# Fitting a minibinder to a Phenylobacterium AAA+ ATPase domain

The surface this binder covers is built around a helix on the target, flanked by short strands and a glycine-containing loop, with a stretch near the C-terminus alongside. It offers a mix of aromatic, aliphatic and charged side chains. The target is an AAA+ ATPase domain-containing protein from Phenylobacterium sp., possibly just one domain of it, and the binder is a 63-residue helical miniprotein.

Target sequence: MGELLSSSWIDRHLNLVISGSTGTGKTWLACAIGVQAIRNGFPVSYHRVGTLLEDMQLAHIDGSIVKMRNSLSKPPLLILDDFGASTLNDRNKQDLFDIVEARGERASTIIAGQLHWEEWHSYLGAPHLADAIVDRVVHRAHKLDLRGESLRQVLGRDA

Starting binder: QTLEERLEELGRRYKELLEENGDPEILDDIQSELARLVLQFAAEDGDFEEYIRMFDELFDAYQ

Predicted starting complex, target first:
């Protein structure tokens, strides 16, 4: 946990995946890490995934989608919260891939949600796209599962 | 309503609901709103350490 609060993983462009059921503190943890990243000089952008994808659907209609994807690719840290909470259509899945693809080499992403990362392939359901998203996010991610641990234990774990 | 006033209101509601053994989904909704507001306040040159301490206190109560 000390590494996550030091923000060194953001310089290395690693990701963070946080899973946990309702009430386990995953949003608090993601935001605490985000506030610390701001203190350490890294701009941060935060979105709930469902709201972001709805906004992207509107951006496709009004022609602003390229500008929106560019703005999502730039922050050194992007926090996507509530992943897995809603049913995704094919456009949503493509939009998620486009964000992750644009960021995968140069920027860090936190994805937080109830869904454990081993379940993402089944949830995304489009095999090639799901494999591509999982490969770009999870392969180079710190992974935290809050089901069996208190947040105090996770935050207090020494390096 | 200022960001600070909104944060204090949500924090108070969160503690009250937690003491009443409230619905976890409602607690998560308040927590999510608090999280967004804290990030917004931090980006607007707020006192990071006071808000981190507030998160730690609610975090301890949450567990």
């Amino acid at each position: 946990m000390g590494e996550l609060l030091s923000s060194s993983w953001i310089d290395r462009h690693l990701n963070l995946v946080i899973s946990g059921s309702t009430g386990t503190g995953k949003t608090w943890l993601a935001c605490a890490i985000g506030v610390q990243a701001i203190r350490n000089g890294f701009p941060v952008s935060y979105h709930r995934v469902g709201t972001l994808l709805e906004d992207m659907q509107l951006a496709h209609i009004d022609g602003s989608i390229v500008k929106m994807r560019n703005s999502l690719s730039k922050p050194p840290l992007l926090i996507l919260d509530d992943f897995g909470a809603s049913t995704l259509n094919d456009r949503n899945k493509q939009d998620l891939f486009d964000i992750v693809e644009a960021r995968g080499e140069r920027a860090s992403t936190i994805i937080a949600g109830q869904l454990h990362w081993e379940e993402w392939h089944s949830y995304l359901g489009a095999p090639h796209l799901a494999d591509a998203i999982v490969d770009r996010v999870v392969h180079r991610a710190h992974k935290l599962d809050l089901r069996g641990e208190s947040l105090r234990q996770v935050l207090g774990r020494d390096a | 309503q200022t960001l600070e006033e909104r944060l204090e209101e949500l924090g108070r509601r969160y503690k009250e609901l937690l003491e009443e053994n409230g619905d976890p989904e409602i607690l998560d909704d308040i927590q999510s709103e608090l999280a967004r507001l804290v990030l917004q306040f931090a980006a607007e040159d707020g006192d990071f350490e006071e808000y981190i301490r507030m998160f730690d206190e609610l975090f301890d109560a949450y567990q």

All structures and binding outcomes here come from computation, and none has been measured. Each round changes the working design, meaning the best one so far. At the outset, the binder cannot be placed on the target with confidence.

## Round 1: L39P and F48L

Pairing L39P in the binder's second helix with F48L in its third is predicted to be deleterious. Proline tends to break helices, which may contribute, but neither version docks reliably enough for contacts to explain the result. The starting binder remains the working design.

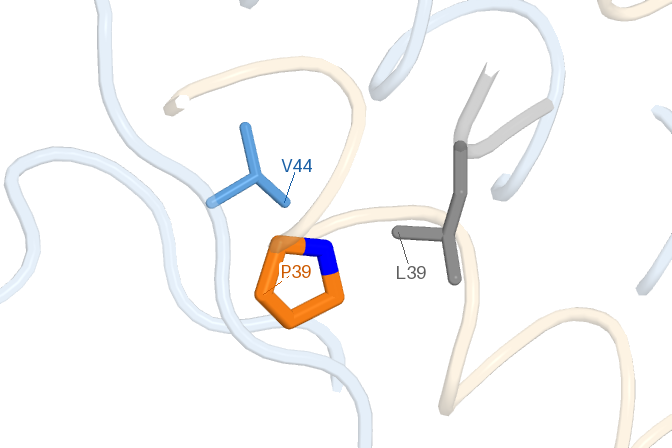
L39P near target Val44, with the old binder overlaid on the new pose; in close-ups, old side chains are gray, new ones orange and target residues blue. In every panel, a dashed line is a polar contact in that particular model; the text counts only contacts that most of the models share.

## Round 2: L39S and F55V

With L39S and F55V, the binder underperforms in silico. Both changes shrink hydrophobic side chains, and serine also makes position 39 polar. Placement is still uncertain, so no particular contact can be blamed, and the pair is dropped.

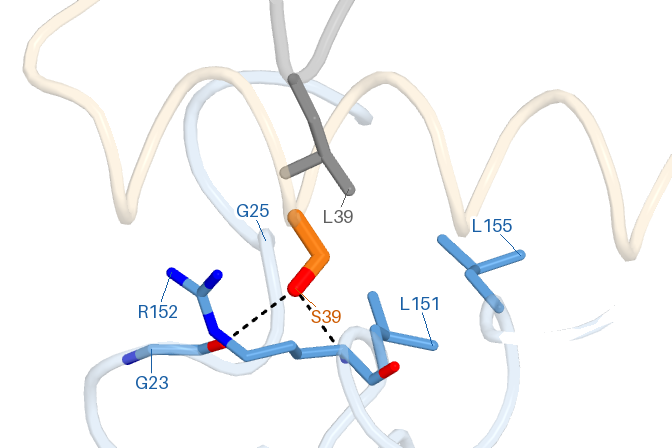
L39S with target Gly23, Gly25, Leu151, Arg152 and Leu155, the old binder overlaid on the new pose.

## Round 3: D29Y and Q31M

D29Y and Q31M together are predicted to be neutral. They make the second helix more hydrophobic and remove a negative charge, yet no dependable binding mode emerges. Neither is kept.

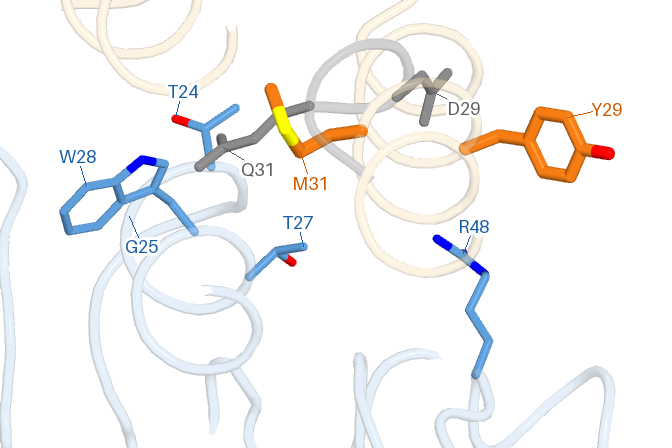
D29Y and Q31M with target Thr24, Gly25, Thr27, Trp28 and Arg48.

## Round 4: I52F and F59I

The combination of I52F and F59I is expected to leave affinity about where it was. In effect it moves an aromatic ring two turns along the third helix. The binder's position remains unresolved, and the working design stands.

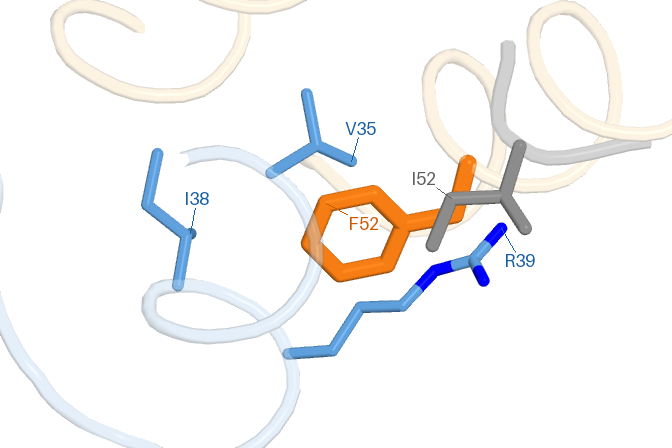
I52F with target Val35, Ile38 and Arg39, the old binder overlaid on the new pose.

## Round 5: F55W and D60K

F55W plus D60K makes little difference in silico. A larger ring at 55 and a reversed charge at 60 still give no trustworthy interface to inspect, and both are set aside.

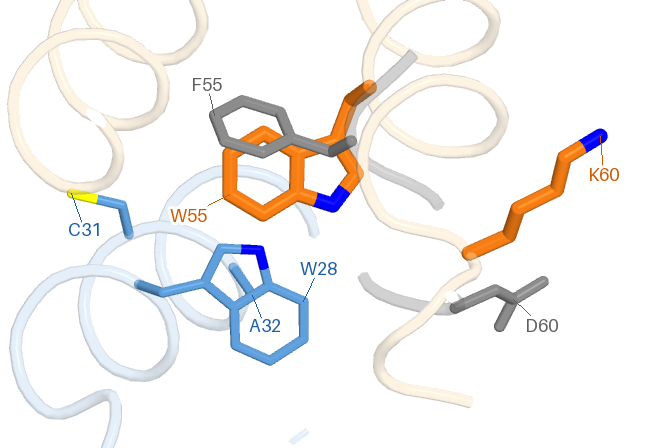
F55W and D60K with target Trp28, Cys31 and Ala32, the old binder overlaid on the new pose.

## Round 6: F55I and Y62E

F55I with Y62E is predicted to stabilize the complex greatly, and the binder now settles into a well-defined position. Its Ile55 nestles against Trp28, Cys31, Ala32 and Val35 on the target helix. Near the binder's C-terminus, Glu62 lies against target Gly23 and Trp28 and hydrogen bonds to the tryptophan.

Isoleucine may fit this patch better than a broad ring while filling more of it than valine. That is only an inference, since every substitution at 55 has come with a second change. Both changes enter the working design.

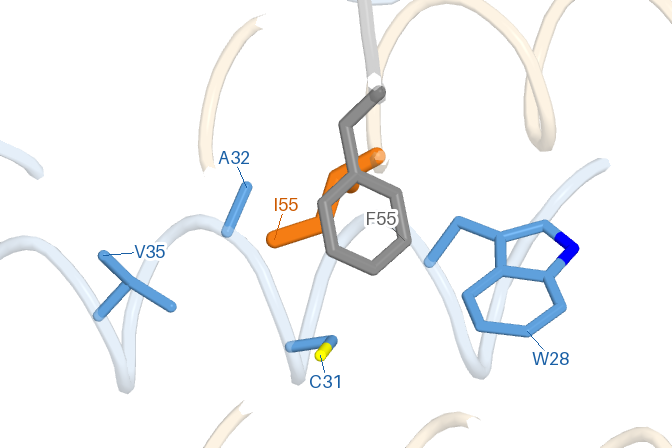
F55I with target Trp28, Cys31, Ala32 and Val35.

## Round 7: D56E and E62S

Adding D56E and E62S is expected to enhance affinity. The binder's Asp56 already forms a salt bridge with target Arg152. Glutamate, one methylene longer, keeps that bridge and also rests against target Leu151.

Ser62 gives up the hydrogen bond to target Trp28 and only grazes that residue, Gly23 and Gly25. Meanwhile, Tyr14 on the binder's first helix gains a hydrogen bond to Trp28, and binder Ile52 reaches target Ala32. The benefit could come from either change or from these adjustments. Both changes are carried forward.

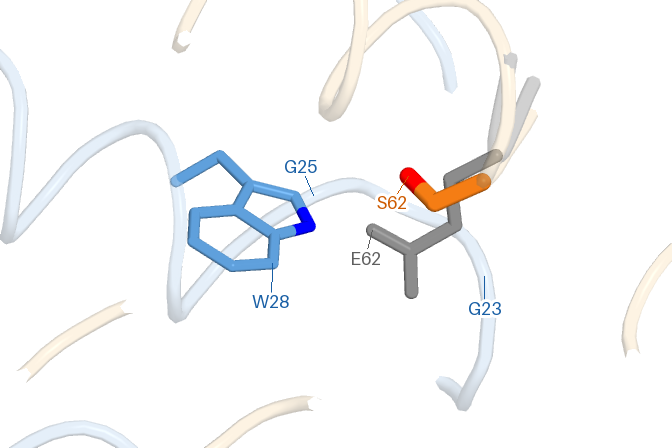
E62S with target Gly23, Gly25 and Trp28.

## Round 8: S32G and S62E

S32G and S62E are predicted to be strongly deleterious. In the working design, binder Ser32 sits against target Tyr46 and Arg48; the variant has no reliable placement at all. Glycine removes that side chain and tends to loosen helices. It is the likelier cause, given that Glu62 was compatible with docking in round 6. Both changes are discarded.

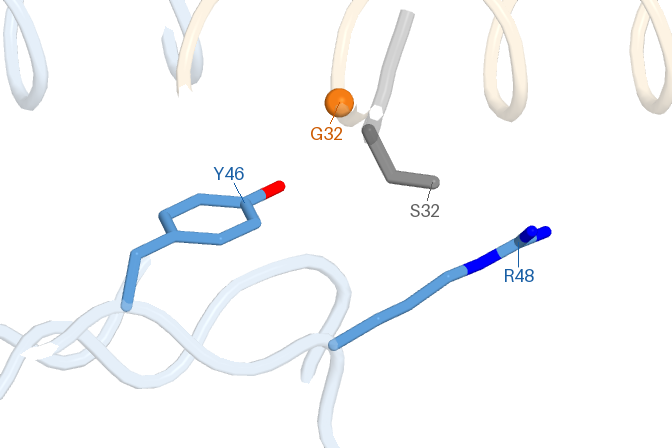
S32G with target Tyr46 and Arg48, the variant overlaid on the earlier design's pose.

## Round 9: D28R and I52E

Together, D28R and I52E come out neutral in silico. Binder Asp28 normally pairs with target Arg48 while sitting close to the similarly charged Asp82. Arginine inverts the arrangement, pairing with Asp82 but approaching Arg48, which gains a salt bridge from binder Glu25.

At binder position 52, glutamate trades hydrophobic contact with target Ala32 and Val35 for a salt bridge to Arg39, while binder Glu49 loses its own bridge to that arginine. The charges seem mostly to exchange partners, and the working design is retained.

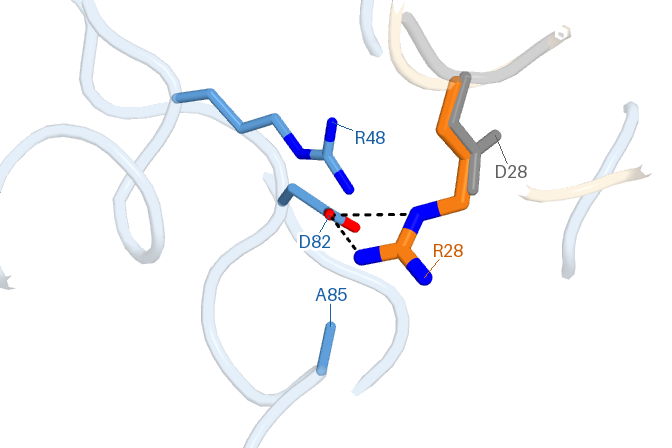
D28R with target Arg48, Asp82 and Ala85.

## Round 10: D29A and I52E

D29A alongside I52E is expected to reduce affinity sharply. Glu52 again trades its hydrophobic contacts for target Arg39, while Ala29 cannot replace the salt bridge from binder Asp29 to target Arg48. The binder moves, Asp28 also loses Arg48, and Tyr14 leaves target Trp28. New contacts, including a bridge from binder Glu33 to Arg48, apparently fail to compensate.

Because I52E was tolerated in round 9, suspicion falls on the loss of Asp29, although the two changes may act together. The pair is rejected.

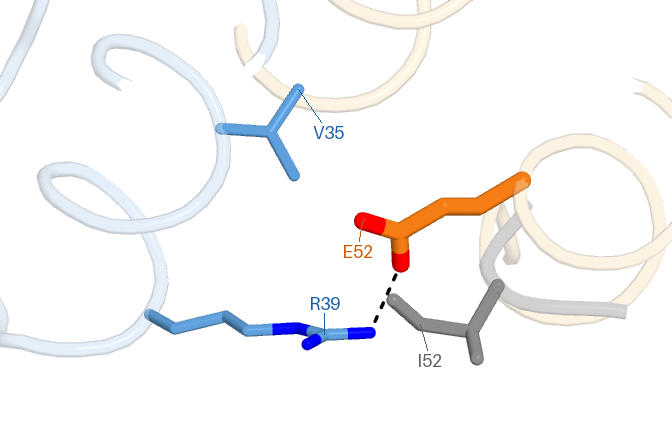
I52E with target Val35 and Arg39, the old binder overlaid on the new pose.

## Round 11: Q31M and L34I

The variant carrying Q31M and L34I underperforms badly in silico. Binder Gln31 hydrogen bonds to target Thr27 and lies against both Thr27 and Trp28, whereas methionine keeps only the nonpolar contact with Thr27. Leu34 also touches Trp28, but isoleucine, which branches closer to the backbone, finds no consistent partner.

The binder slides, gaining contacts with target Cys31 and Ile38 while losing the links from its Tyr14 to Trp28 and its Asp28 to Arg48. Uncovering the tryptophan plausibly explains much of the drop. Neither change survives.

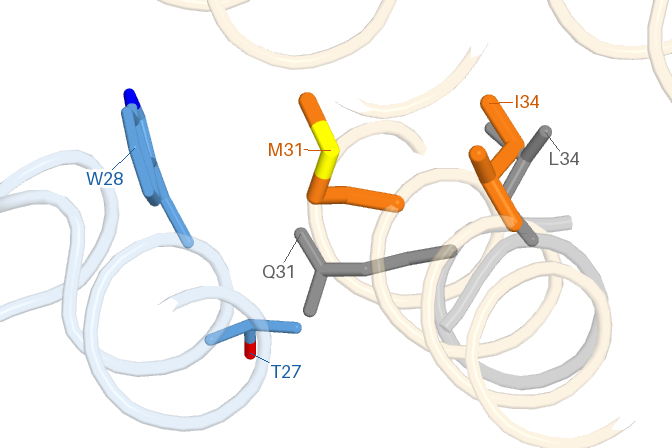
Q31M and L34I with target Thr27 and Trp28.

## Round 12: F48M and S62A

F48M with S62A is predicted to destabilize the complex. Binder Met48 meets the same target residues as the phenylalanine did: Val35, Ile38 and Arg39. Ala62 brushes target Gly23 and Trp28, much as serine did. Elsewhere, binder Ile52 loses target Ala32, and binder Ala35 gains Trp28.

These small differences offer no clear explanation, though a flexible methionine may cover the patch less well than a rigid ring. The working design is unchanged.

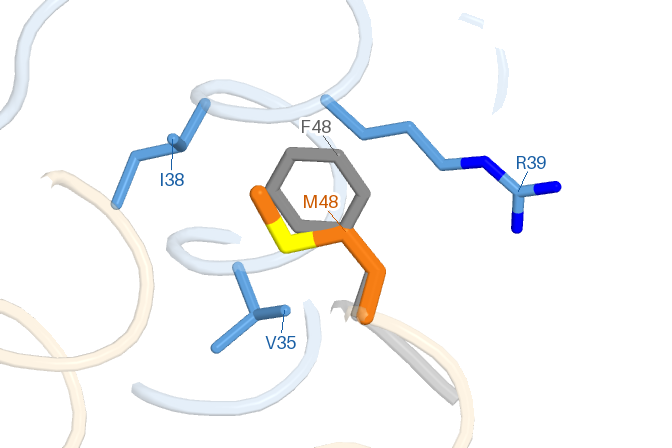
F48M with target Val35, Ile38 and Arg39.

## Round 13: F59L and Q63N

A large loss of affinity is expected from F59L and Q63N. Binder Phe59 spans target Gly25, Trp28, Ser150 and Leu151, while the smaller leucine reaches only Trp28 and Leu151. The terminal Gln63 hydrogen bonds to the backbone of target Gly23 and Thr24 and touches Gly148. Asparagine, a methylene shorter, merely skims Gly23.

Despite some new contacts along the second helix, binder Asp28 loses target Arg48 and Glu56 loses Leu151. Reach appears to matter at this end of the interface, though the two changes cannot be separated. Both are dropped.

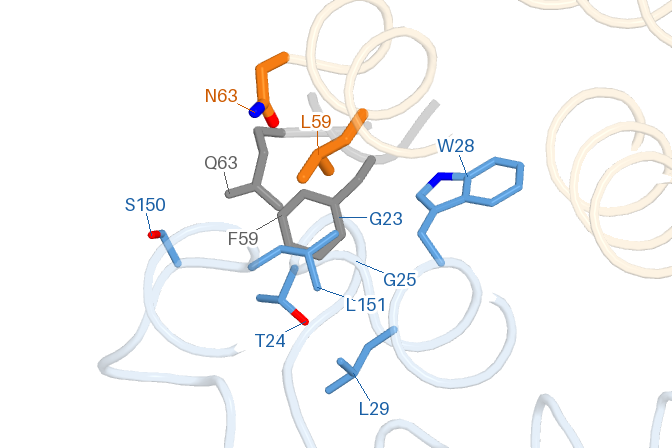
F59L and Q63N with target Gly23, Thr24, Gly25, Trp28, Leu29, Ser150 and Leu151.

## Round 14: D28R and S62E

D28R combined with S62E is predicted to be neutral. Binder Arg28 lies against target Arg48, positive beside positive, in place of the former salt bridge. Glu62 regains its contact and hydrogen bond with target Trp28, while binder Tyr14 loses its bond to that residue.

Tyr14 and Glu62 therefore look like alternative partners for the tryptophan. Tolerance of Glu62 here also strengthens the case against glycine in round 8. The working design stays.

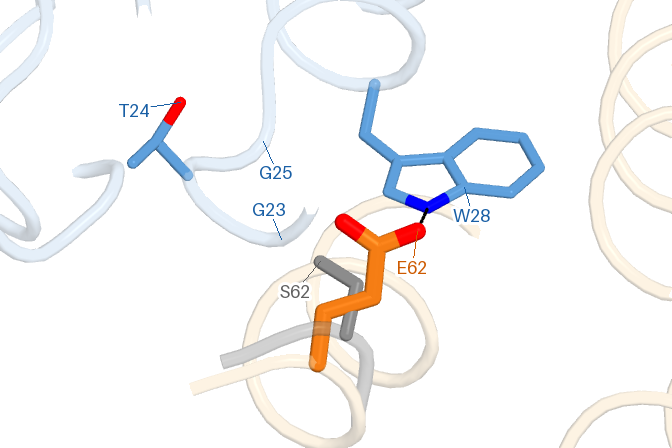
S62E with target Gly23, Thr24, Gly25 and Trp28.

## Round 15: E49R and L58V

E49R and L58V are predicted to destabilize the complex severely, leaving no dependable binding mode. Binder Glu49 had paired with target Arg39, which an arginine would tend to repel. Leu58 had rested on target Trp28, which the shorter valine may not reach. Either could be responsible, and neither is adopted.

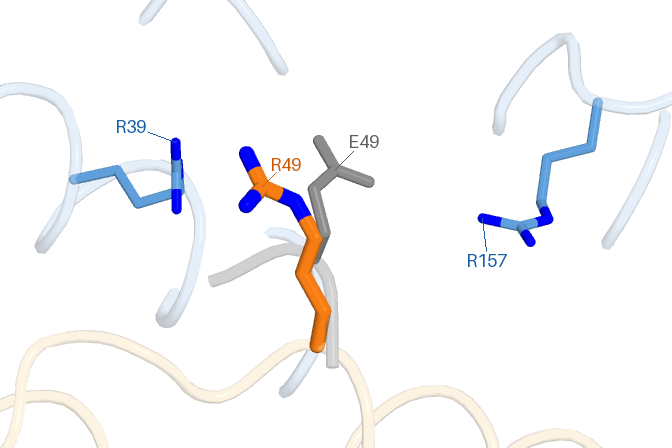
E49R with target Arg39 and Arg157.

## Round 16: I55A and F59M

With I55A and F59M, the design falls far behind in silico and can no longer be placed reliably. Alanine removes most of the side chain that covered target Trp28, Cys31, Ala32 and Val35. Methionine takes away the ring that joined Trp28 to the Leu151 region. Thinning both probably hollows out the hydrophobic center, so the working design keeps Ile55 and Phe59.

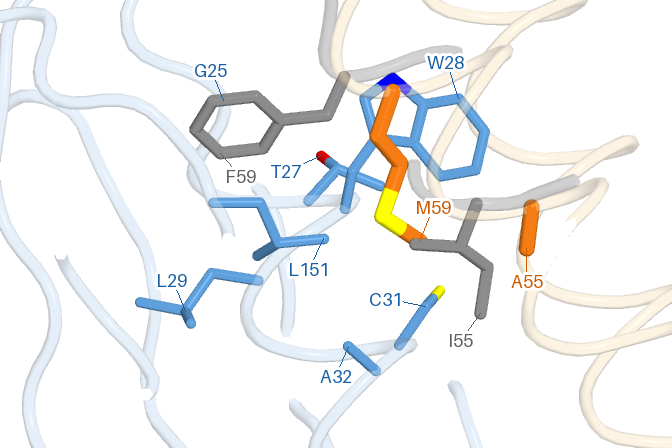
I55A and F59M with target Gly25, Thr27, Trp28, Leu29, Cys31, Ala32 and Leu151, the variant overlaid on the earlier design's pose.

## Round 17: I52V and I55K

I52V plus I55K is predicted to be highly deleterious, and the docking again becomes uncertain. Both binder isoleucines had covered target Ala32 and Val35. Valine is a modest trim, but lysine brings a charge to a nonpolar patch, making it the more probable cause. The pair is discarded.

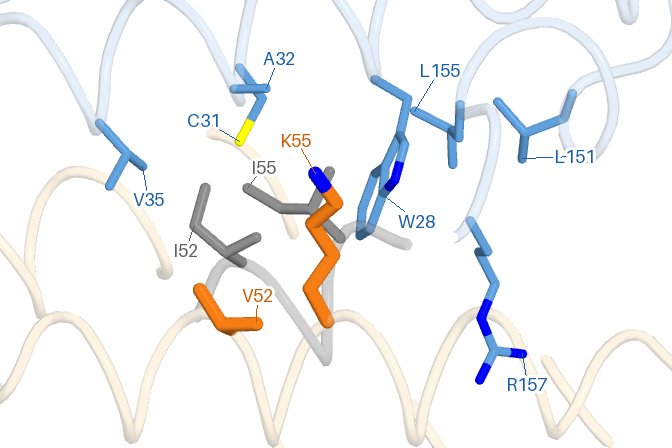
I52V and I55K with target Trp28, Cys31, Ala32, Val35, Leu151, Leu155 and Arg157.

## Round 18: A43Q and E56Y

A43Q and E56Y are expected to have little net effect on affinity. Binder Gln43 keeps alanine's contact with target Ile38 and extends to Val44, hydrogen bonding to its backbone. Tyr56 retains target Leu151 but gives up the salt bridge to Arg152, and binder Tyr51 picks up target Val35. Gains and losses may cancel, and neither change is taken up.

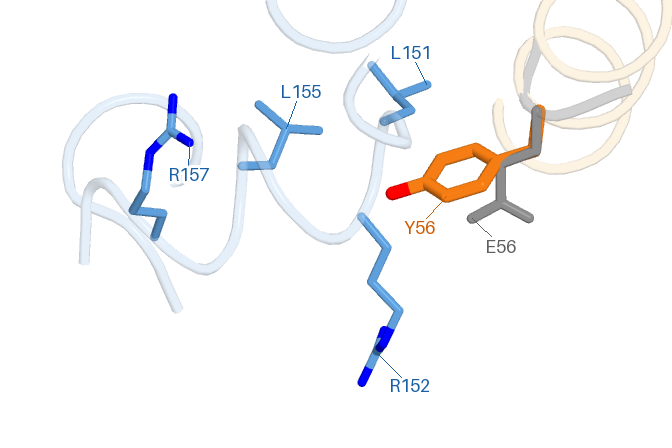
E56Y with target Leu151, Arg152, Leu155 and Arg157.

## What this target wants from a binder

The best design is the one from round 7, which differs from the start by F55I, D56E and Y62S. It far outperforms the starting binder in silico and has a confidently predicted interface.

Final binder: QTLEERLEELGRRYKELLEENGDPEILDDIQSELARLVLQFAAEDGDFEEYIRMIEELFDASQ

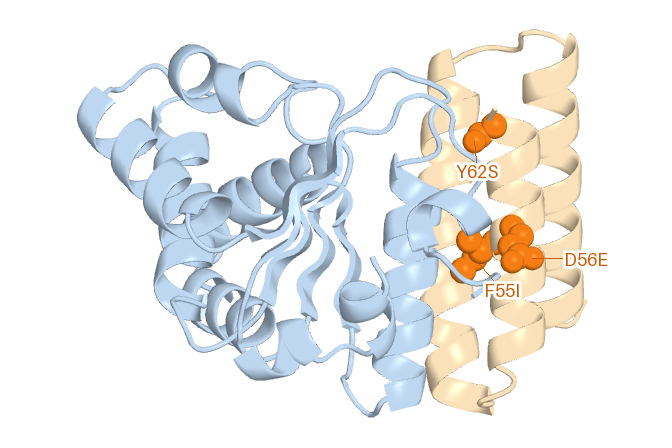
The final complex, with the target in pale blue, the binder in pale orange and side chains that differ from the start as orange spheres.

Above all, the predictions favor close coverage of the target helix from Trp28 to Arg39. The binder surrounds Trp28 with Tyr14, Gln31, Leu34, Ile55, Leu58 and Phe59. Isoleucine is the best-supported choice at 55, and an aromatic ring at 59 extends coverage to target Leu151. Farther along, binder Leu39, Phe48 and Ile52 supply hydrophobic bulk around target Val35.

Around that center, the models favor polar side chains long enough to reach their partners: binder Gln31 for target Thr27, and Gln63 for the backbone of Gly23 and Thr24. Binder Asp29, Glu49 and Glu56 complement target Arg48, Arg39 and Arg152 respectively, though the last of these bridges appears replaceable. Binder positions 28, 43, 52 and 62 also accept alternatives in some combinations.

Since every change was tested in a pair, advice on individual positions remains an inference. The predictions argue against shrinking the side chains around target Trp28, putting a charge at binder position 55, placing glycine at 32 or proline at 39, and removing the acids at 29 and 49.